# A minibinder for a Piscirickettsia salmonis GTP cyclohydrolase I family protein

Target sequence: MNSAIVAHKNILPYHNHEINHSHILQALNVNQSFKLNISLENLTLISLSAKDNIEYTANIFIEYVPNNLLLEIFSLKNYIEAFKSSSTYLEQVIDIIYKDIQQTIKPNTLKVTLKRNCKADFPVTLTINSSDQ

Starting binder, 80 residues: SEEEDEALFSEILQGLVELYELSETQTAAEFKASRKEVIKEANELADKIEDPEPRKNALEIIKNSAKKFKERGEEIAAAE

Structure prediction before any mutation:
Amino acid sequence: MNSAIVAHKNILPYHNHEINHSHILQALNVNQSFKLNISLENLTLISLSAKDNIEYTANIFIEYVPNNLLLEIFSLKNYIEAFKSSSTYLEQVIDIIYKDIQQTIKPNTLKVTLKRNCKADFPVTLTINSSDQ
Amino acid sequence: SEEEDEALFSEILQGLVELYELSETQTAAEFKASRKEVIKEANELADKIEDPEPRKNALEIIKNSAKKFKERGEEIAAAE
């Protein structure tokens, strides 16, 4: 029971750190169903690692085919900047960003890629693609 | 072509993202100059979009962004 108690305590503080910045994202309404594939590249995210609270940097790549809503650029940058105050793992960050974009603009297709460039470690690339869901 | 329109639209958006990044480091005077140049270039790119619907949407995005970036420039000036 001691290991279960310790695991419960460690998990509880970890699970109580929900990150919700979705209210910052805004959409622009467009007239008609919009067929173009839109690419936004090299959006810089800075956040704190949940493991050691050390700052890390990642680059965000967003590709989507919109339905009737486009990501508004100013709110998108503000949204990304909000992660600076959050203690997160990169795997959580991509999941949160993907879900928040999907809910905000409900695009026909969405692909989100995060790349963490590590001078001392191997680089990490994570991708969530609507075609794989 | 649709591929050319996609590249133009994405280039417009990327330019606006870069302008936002400049707002984080530039003085109010520098940002005013950058804002005018980037918005002018964005409009020139939008005019090259062949399909009228994406062109209209690009122009609307540029207009909305220009208003927000002007407000951002005023915030920078007030903080100086």

The site on this GTP cyclohydrolase I family protein combines loop and strand residues between Q26 and L43 with L70, E72 and a helix bearing I73, F74, K77, N78 and E81. Binder helix 1 lies along target residues F34 to L43 and the target helix, while binder helix 3 runs from target F34 past L28 to F74.

Every structure and binding effect described here is computed rather than measured. Each design adds a mutation to the reference, meaning the best binder so far, and is compared with it.

## The early turns of helix 1

Design 1. Is the F9W variant predicted to be a stronger binder than the reference, or a weaker one?

Result. A far weaker one. Binder F9 sits among the hydrophobic side chains of target F34, L36, I38 and L70. With tryptophan, the binder cannot be placed reliably. The larger ring may not fit this space, although it is also aromatic.

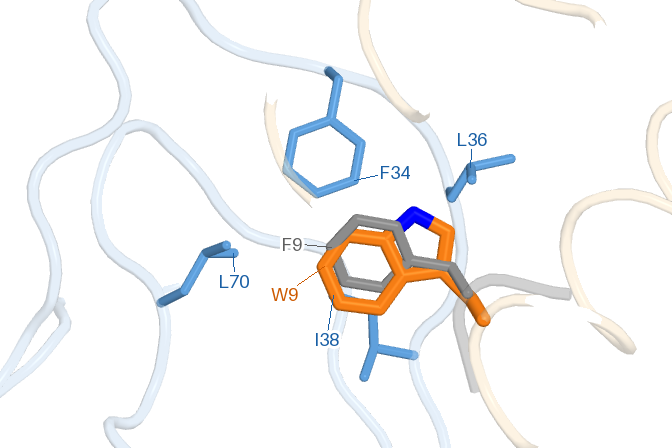
F9W, with the old side chain in gray, the new one in orange and target F34, L36, I38 and L70 in blue. Dashes in these pictures mark polar contacts in a single prediction; the text goes by what most predictions agree on, which may be fewer bonds.

Design 2. What is F9R expected to do to the interaction with the target?

Result. It loosens the predicted interaction greatly. Again, no dependable complex emerges. Arginine would bring a charge into the nonpolar patch that phenylalanine covers, probably giving up water without finding a partner.

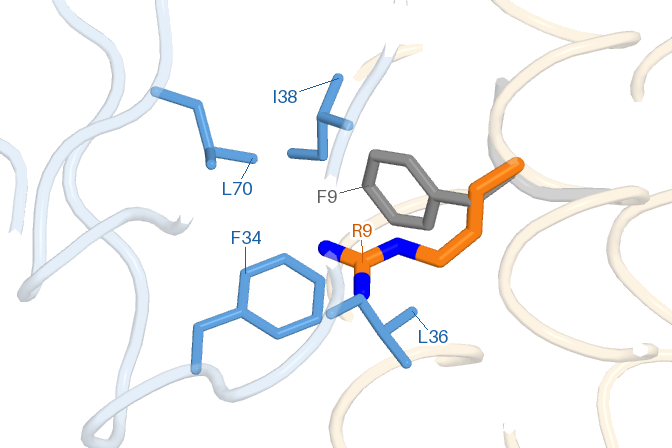
F9R laid onto the reference pose, beside target F34, L36, I38 and L70.

Design 3. What is the modelled binding consequence of E6R?

Result. Decline, and a steep one. Binder E6 rests against target L36 and N37 and hydrogen-bonds to the N37 backbone, whereas the variant's placement is uncertain. Glutamate accepts hydrogen bonds and arginine donates them, so arginine probably cannot supply the same link.

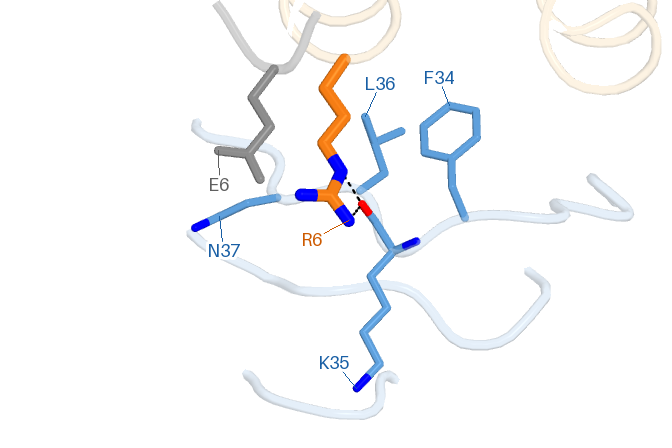
E6R beside target F34, K35, L36 and N37.

Design 4. Briefly, how does L13F affect predicted binding?

Result. It impairs it severely. Binder L13 touches target L40 and I73. Phenylalanine meets target I38 and L70 instead, and the binder shifts. New contacts form elsewhere, but binder E6 loses its bond to target N37 and binder F9 leaves target I38. The ring seems too bulky for the original arrangement.

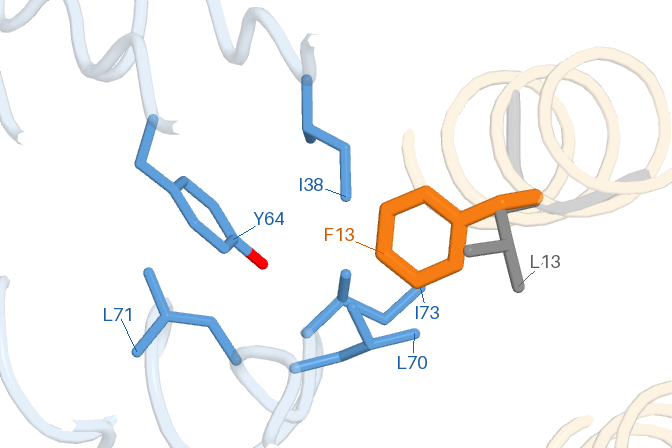
L13F, with the old binder laid onto the new pose, near target I38, L70 and I73.

## Helix 3 opposite target Q26 and E72

Design 5. Which better describes the K68A variant as modelled, a stronger binder or a weaker one?

Result. A much weaker one. Binder K68 hydrogen-bonds to target Q26, forms a salt bridge with target E72 and lies against target F74. Alanine has neither the reach nor the charge for this, which may be why no reliable complex is found.

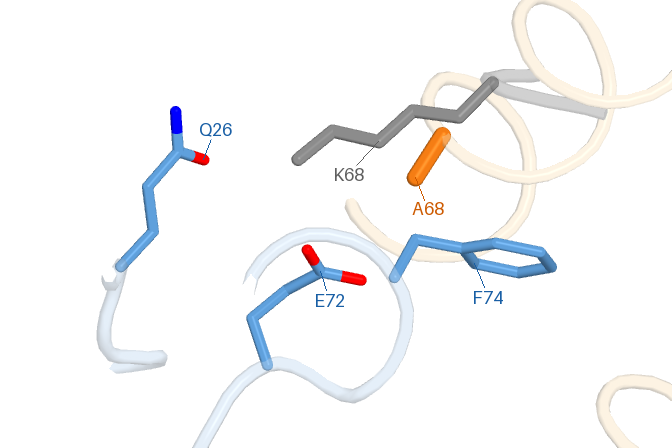
K68A with target Q26, E72 and F74.

## Helix 1 opposite target L40 and I73

Design 6. What does L13V do to the computed interaction?

Result. It loosens it sharply, so the starting binder remains the reference. Valine keeps target L40 but no longer reaches I73, and binder F9 loses target L70. Taken with L13F, this suggests that position 13 needs leucine's size and shape as well as its hydrophobicity.

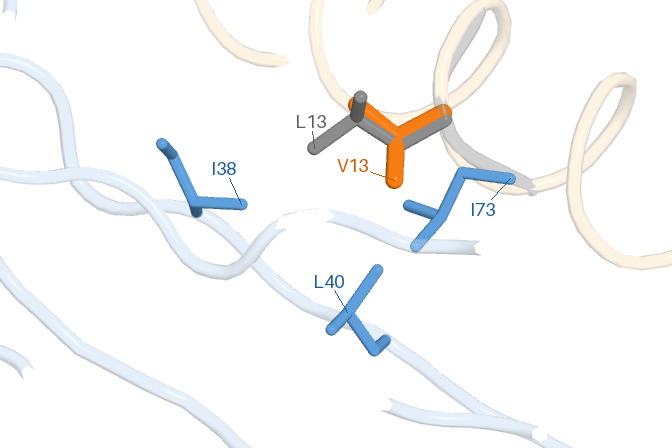
L13V with target I38, L40 and I73.

## The rim of helix 3 and the middle of helix 1

Design 7. What verdict describes the predicted effect of E60T on binding?

Result. Improvement, and E60T joins the reference. Binder E60, on helix 3, only grazes target N29, and threonine has no consistent partner on the target. Elsewhere, binder L16 gains target I73 and binder N64 gains target L28, while binder F9 loses target L70 and binder V17 loses target I73. The benefit may be indirect, but these mixed changes do not explain it.

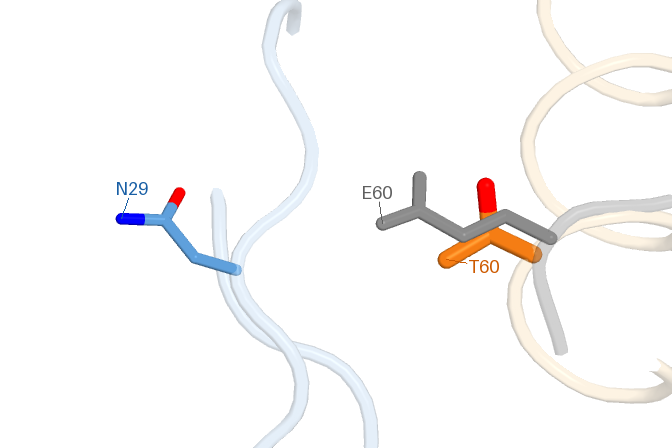
E60T near target N29.

Design 8. In brief, what does V17I mean for modelled binding?

Result. It improves it, and the reference now carries E60T and V17I. On helix 1, isoleucine touches target L43 and K77 just as valine does. It keeps valine's branching and adds a carbon, so it may better fill the space between that leucine and the lysine's hydrocarbon stem.

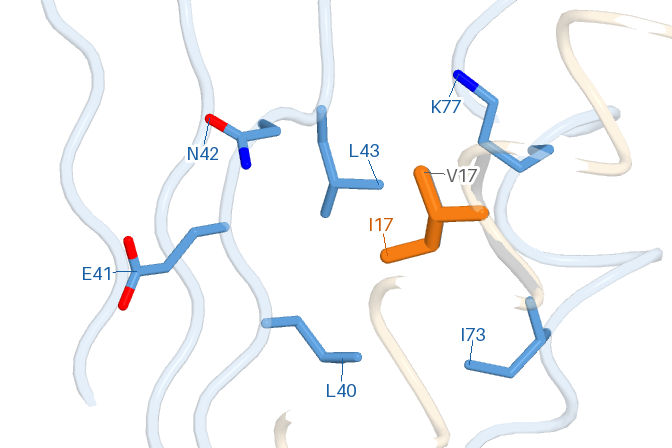
V17I among target L40, L43, I73 and K77.

## Along the target loop from Q32 to N37

Design 9. Is the E53R variant expected to bind more strongly than the reference, or more weakly?

Result. Neither. Predicted binding is about equal, and the mutation is not kept. Both side chains lean from helix 3 onto target Q32. That the charge can be reversed suggests it matters little here.

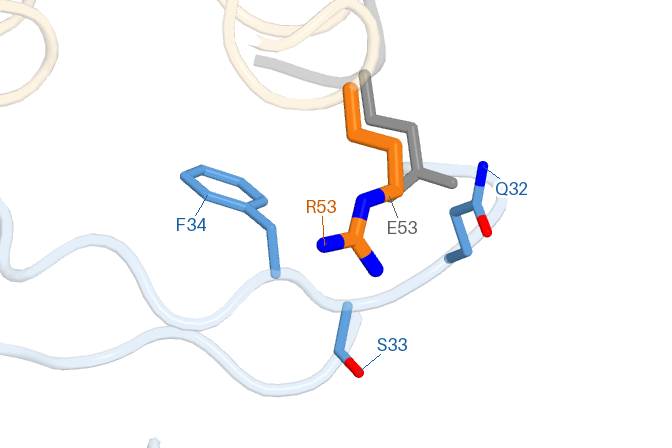
E53R beside target Q32, S33 and F34.

Design 10. What happens to the predicted interaction with E6V?

Result. It becomes much looser. Valine still touches target L36 but loses N37, backbone bond included. Farther along helix 1, binder S10 and Q14 lose their bonds to the backbones of target S39 and E41. As with E6R, the likely cost is the missing hydrogen-bond acceptor, which may help align the helix.

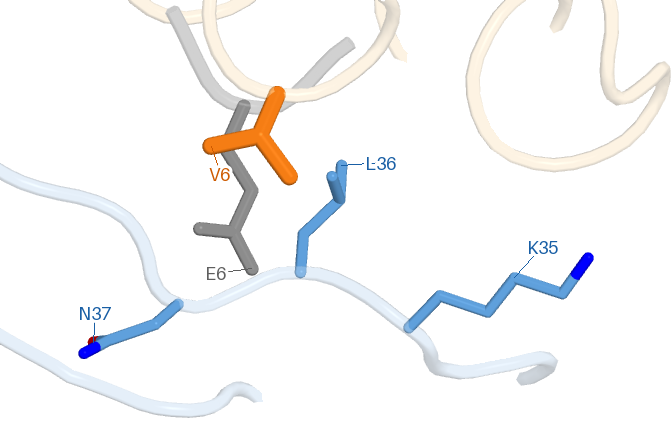
E6V with target K35, L36 and N37.

## Helix 3 around target E72 and F74

Design 11. What follows for computed binding from R72Q?

Result. Decline. Binder R72 lies against target F74, which the shorter glutamine hardly reaches. Binder I17 gains target I73, but binder Y20 and N64 lose packing contacts. Arginine's length and flat, positively charged tip probably suit the aromatic ring better.

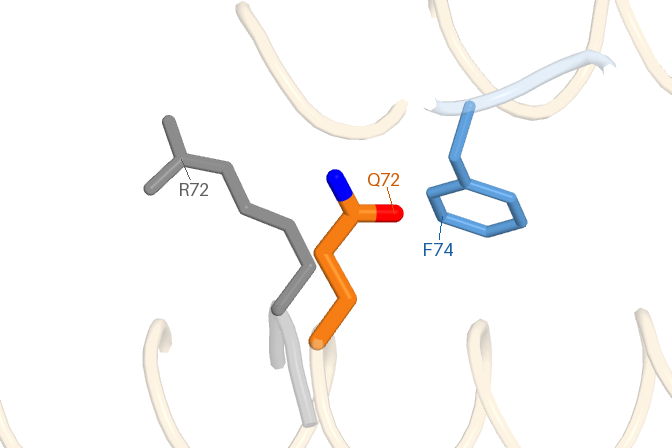
R72Q beside target F74.

Design 12. Briefly, what is K68L predicted to do to binding?

Result. Impair it heavily. Leucine preserves contact with target E72 and F74 but cannot hydrogen-bond to Q26. Binder S10 also loses its bond to target S39, and binder N64 parts from target E72. Together with K68A, this points to a need for lysine's charged amino group, which packing alone does not replace.

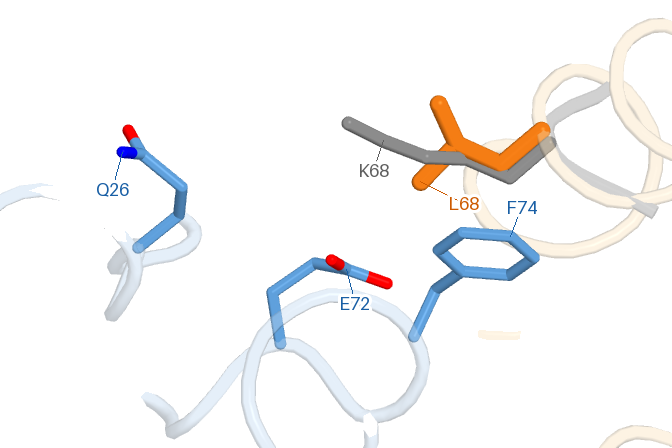
K68L with target Q26, E72 and F74.

Design 13. Does N64S give a stronger or a weaker predicted binder?

Result. A weaker one. In the reference, binder N64 spans target L28 and E72. Serine retains only L28, and binder E53 loses target Q32. Though still polar, serine appears too short to touch both neighbours.

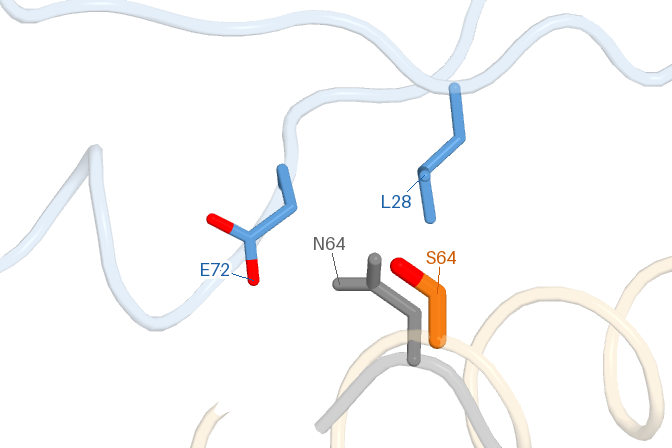
N64S with target L28 and E72.

## The edges near target K77 and Q32

Design 14. What does E21Y do to the modelled interaction?

Result. It loosens it greatly. Binder E21, on helix 1, forms a salt bridge with target K77. Tyrosine rests on that lysine and hydrogen-bonds to the backbone at target N42 and T44, while binder L13, Y20 and N64 lose packing against target I73, E81 and L28, respectively. The new bonds apparently do not repay the lost charge pairing and packing.

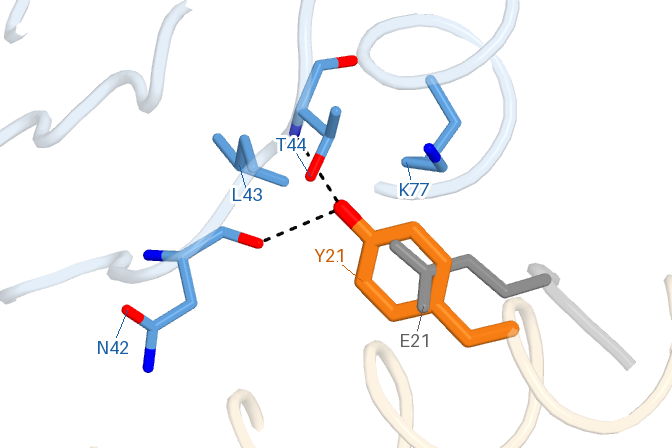
E21Y near target N42, L43, T44 and K77.

Design 15. Which word sums up the expected binding consequence of K56Y?

Result. Decline, by a wide margin. Binder K56, on helix 3, only brushes target Q32, and tyrosine makes no lasting target contact. Binder N64 loses target L28 and E72, while binder I17 and E21 gain packing on the target helix. An indirect effect on helix 3 is possible, but the contacts leave so large a drop unexplained.

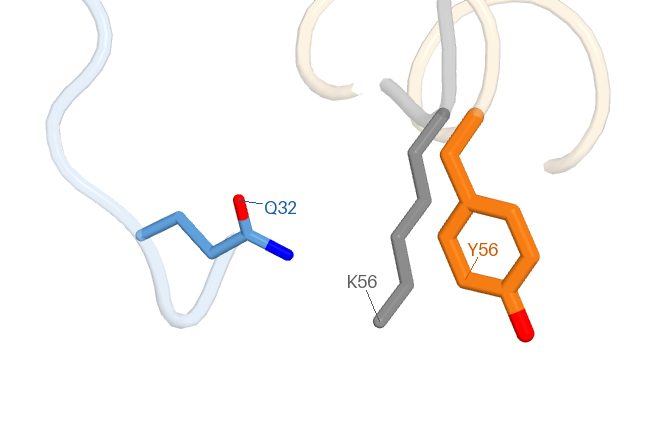
K56Y near target Q32.

Design 16. In short, how does E21D affect predicted binding?

Result. It improves it, and E21D is kept. Aspartate preserves the salt bridge with target K77, although binder S10 loses its bond to the target S39 backbone. Set against E21Y, this suggests that negative charge matters here. The shorter side chain may give up less freedom on pairing, though the contacts do not show why it does better.

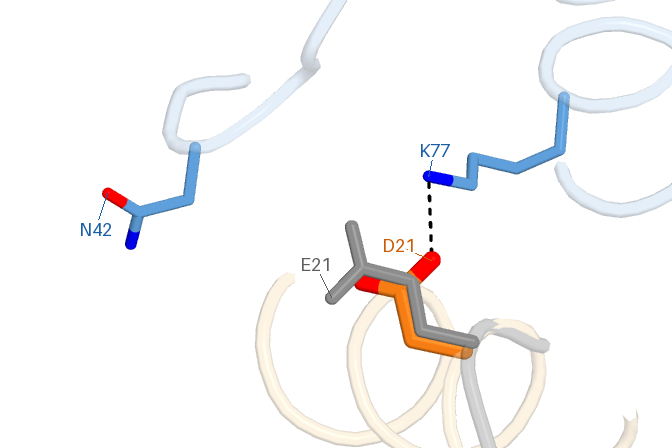
E21D with target N42 and K77.

## The whole interface

The best design carries V17I, E21D and E60T, and is predicted to bind far better than the starting binder.

Final sequence: SEEEDEALFSEILQGLIELYDLSETQTAAEFKASRKEVIKEANELADKIEDPEPRKNALTIIKNSAKKFKERGEEIAAAE

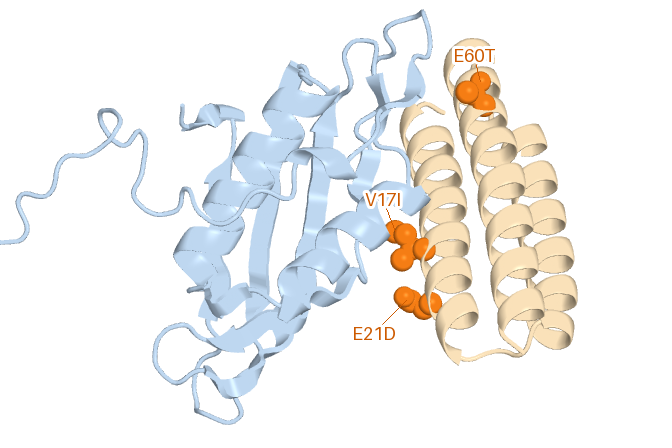
The final complex, with the target in pale blue, the binder in pale orange and the side chains from V17I, E21D and E60T as orange spheres.

The predictions favor closely fitted hydrophobic side chains along binder helix 1: phenylalanine at 9 against target F34, L36 and I38, leucine at 13 against target L40 and I73, and isoleucine at 17 against target L43 and K77. Acidic residues flank them, with glutamate at 6 bonding to the target N37 backbone and aspartate at 21 pairing with target K77. Binder Y20 also lies against the target helix, but no design tests it.

On binder helix 3, they favor polar side chains with enough reach: asparagine at 64 by target L28, lysine at 68 for target Q26 and E72, and arginine at 72 on target F74. At the binder's rim, threonine is preferred to glutamate at 60, and 53 accepts glutamate or arginine.

They disfavor tryptophan or arginine at binder position 9, a larger or smaller side chain at 13, shortening 64 or 72, and giving up the charged groups at 6, 21 or 68. Tyrosine at 56 is also one to avoid, even though that position scarcely meets the target.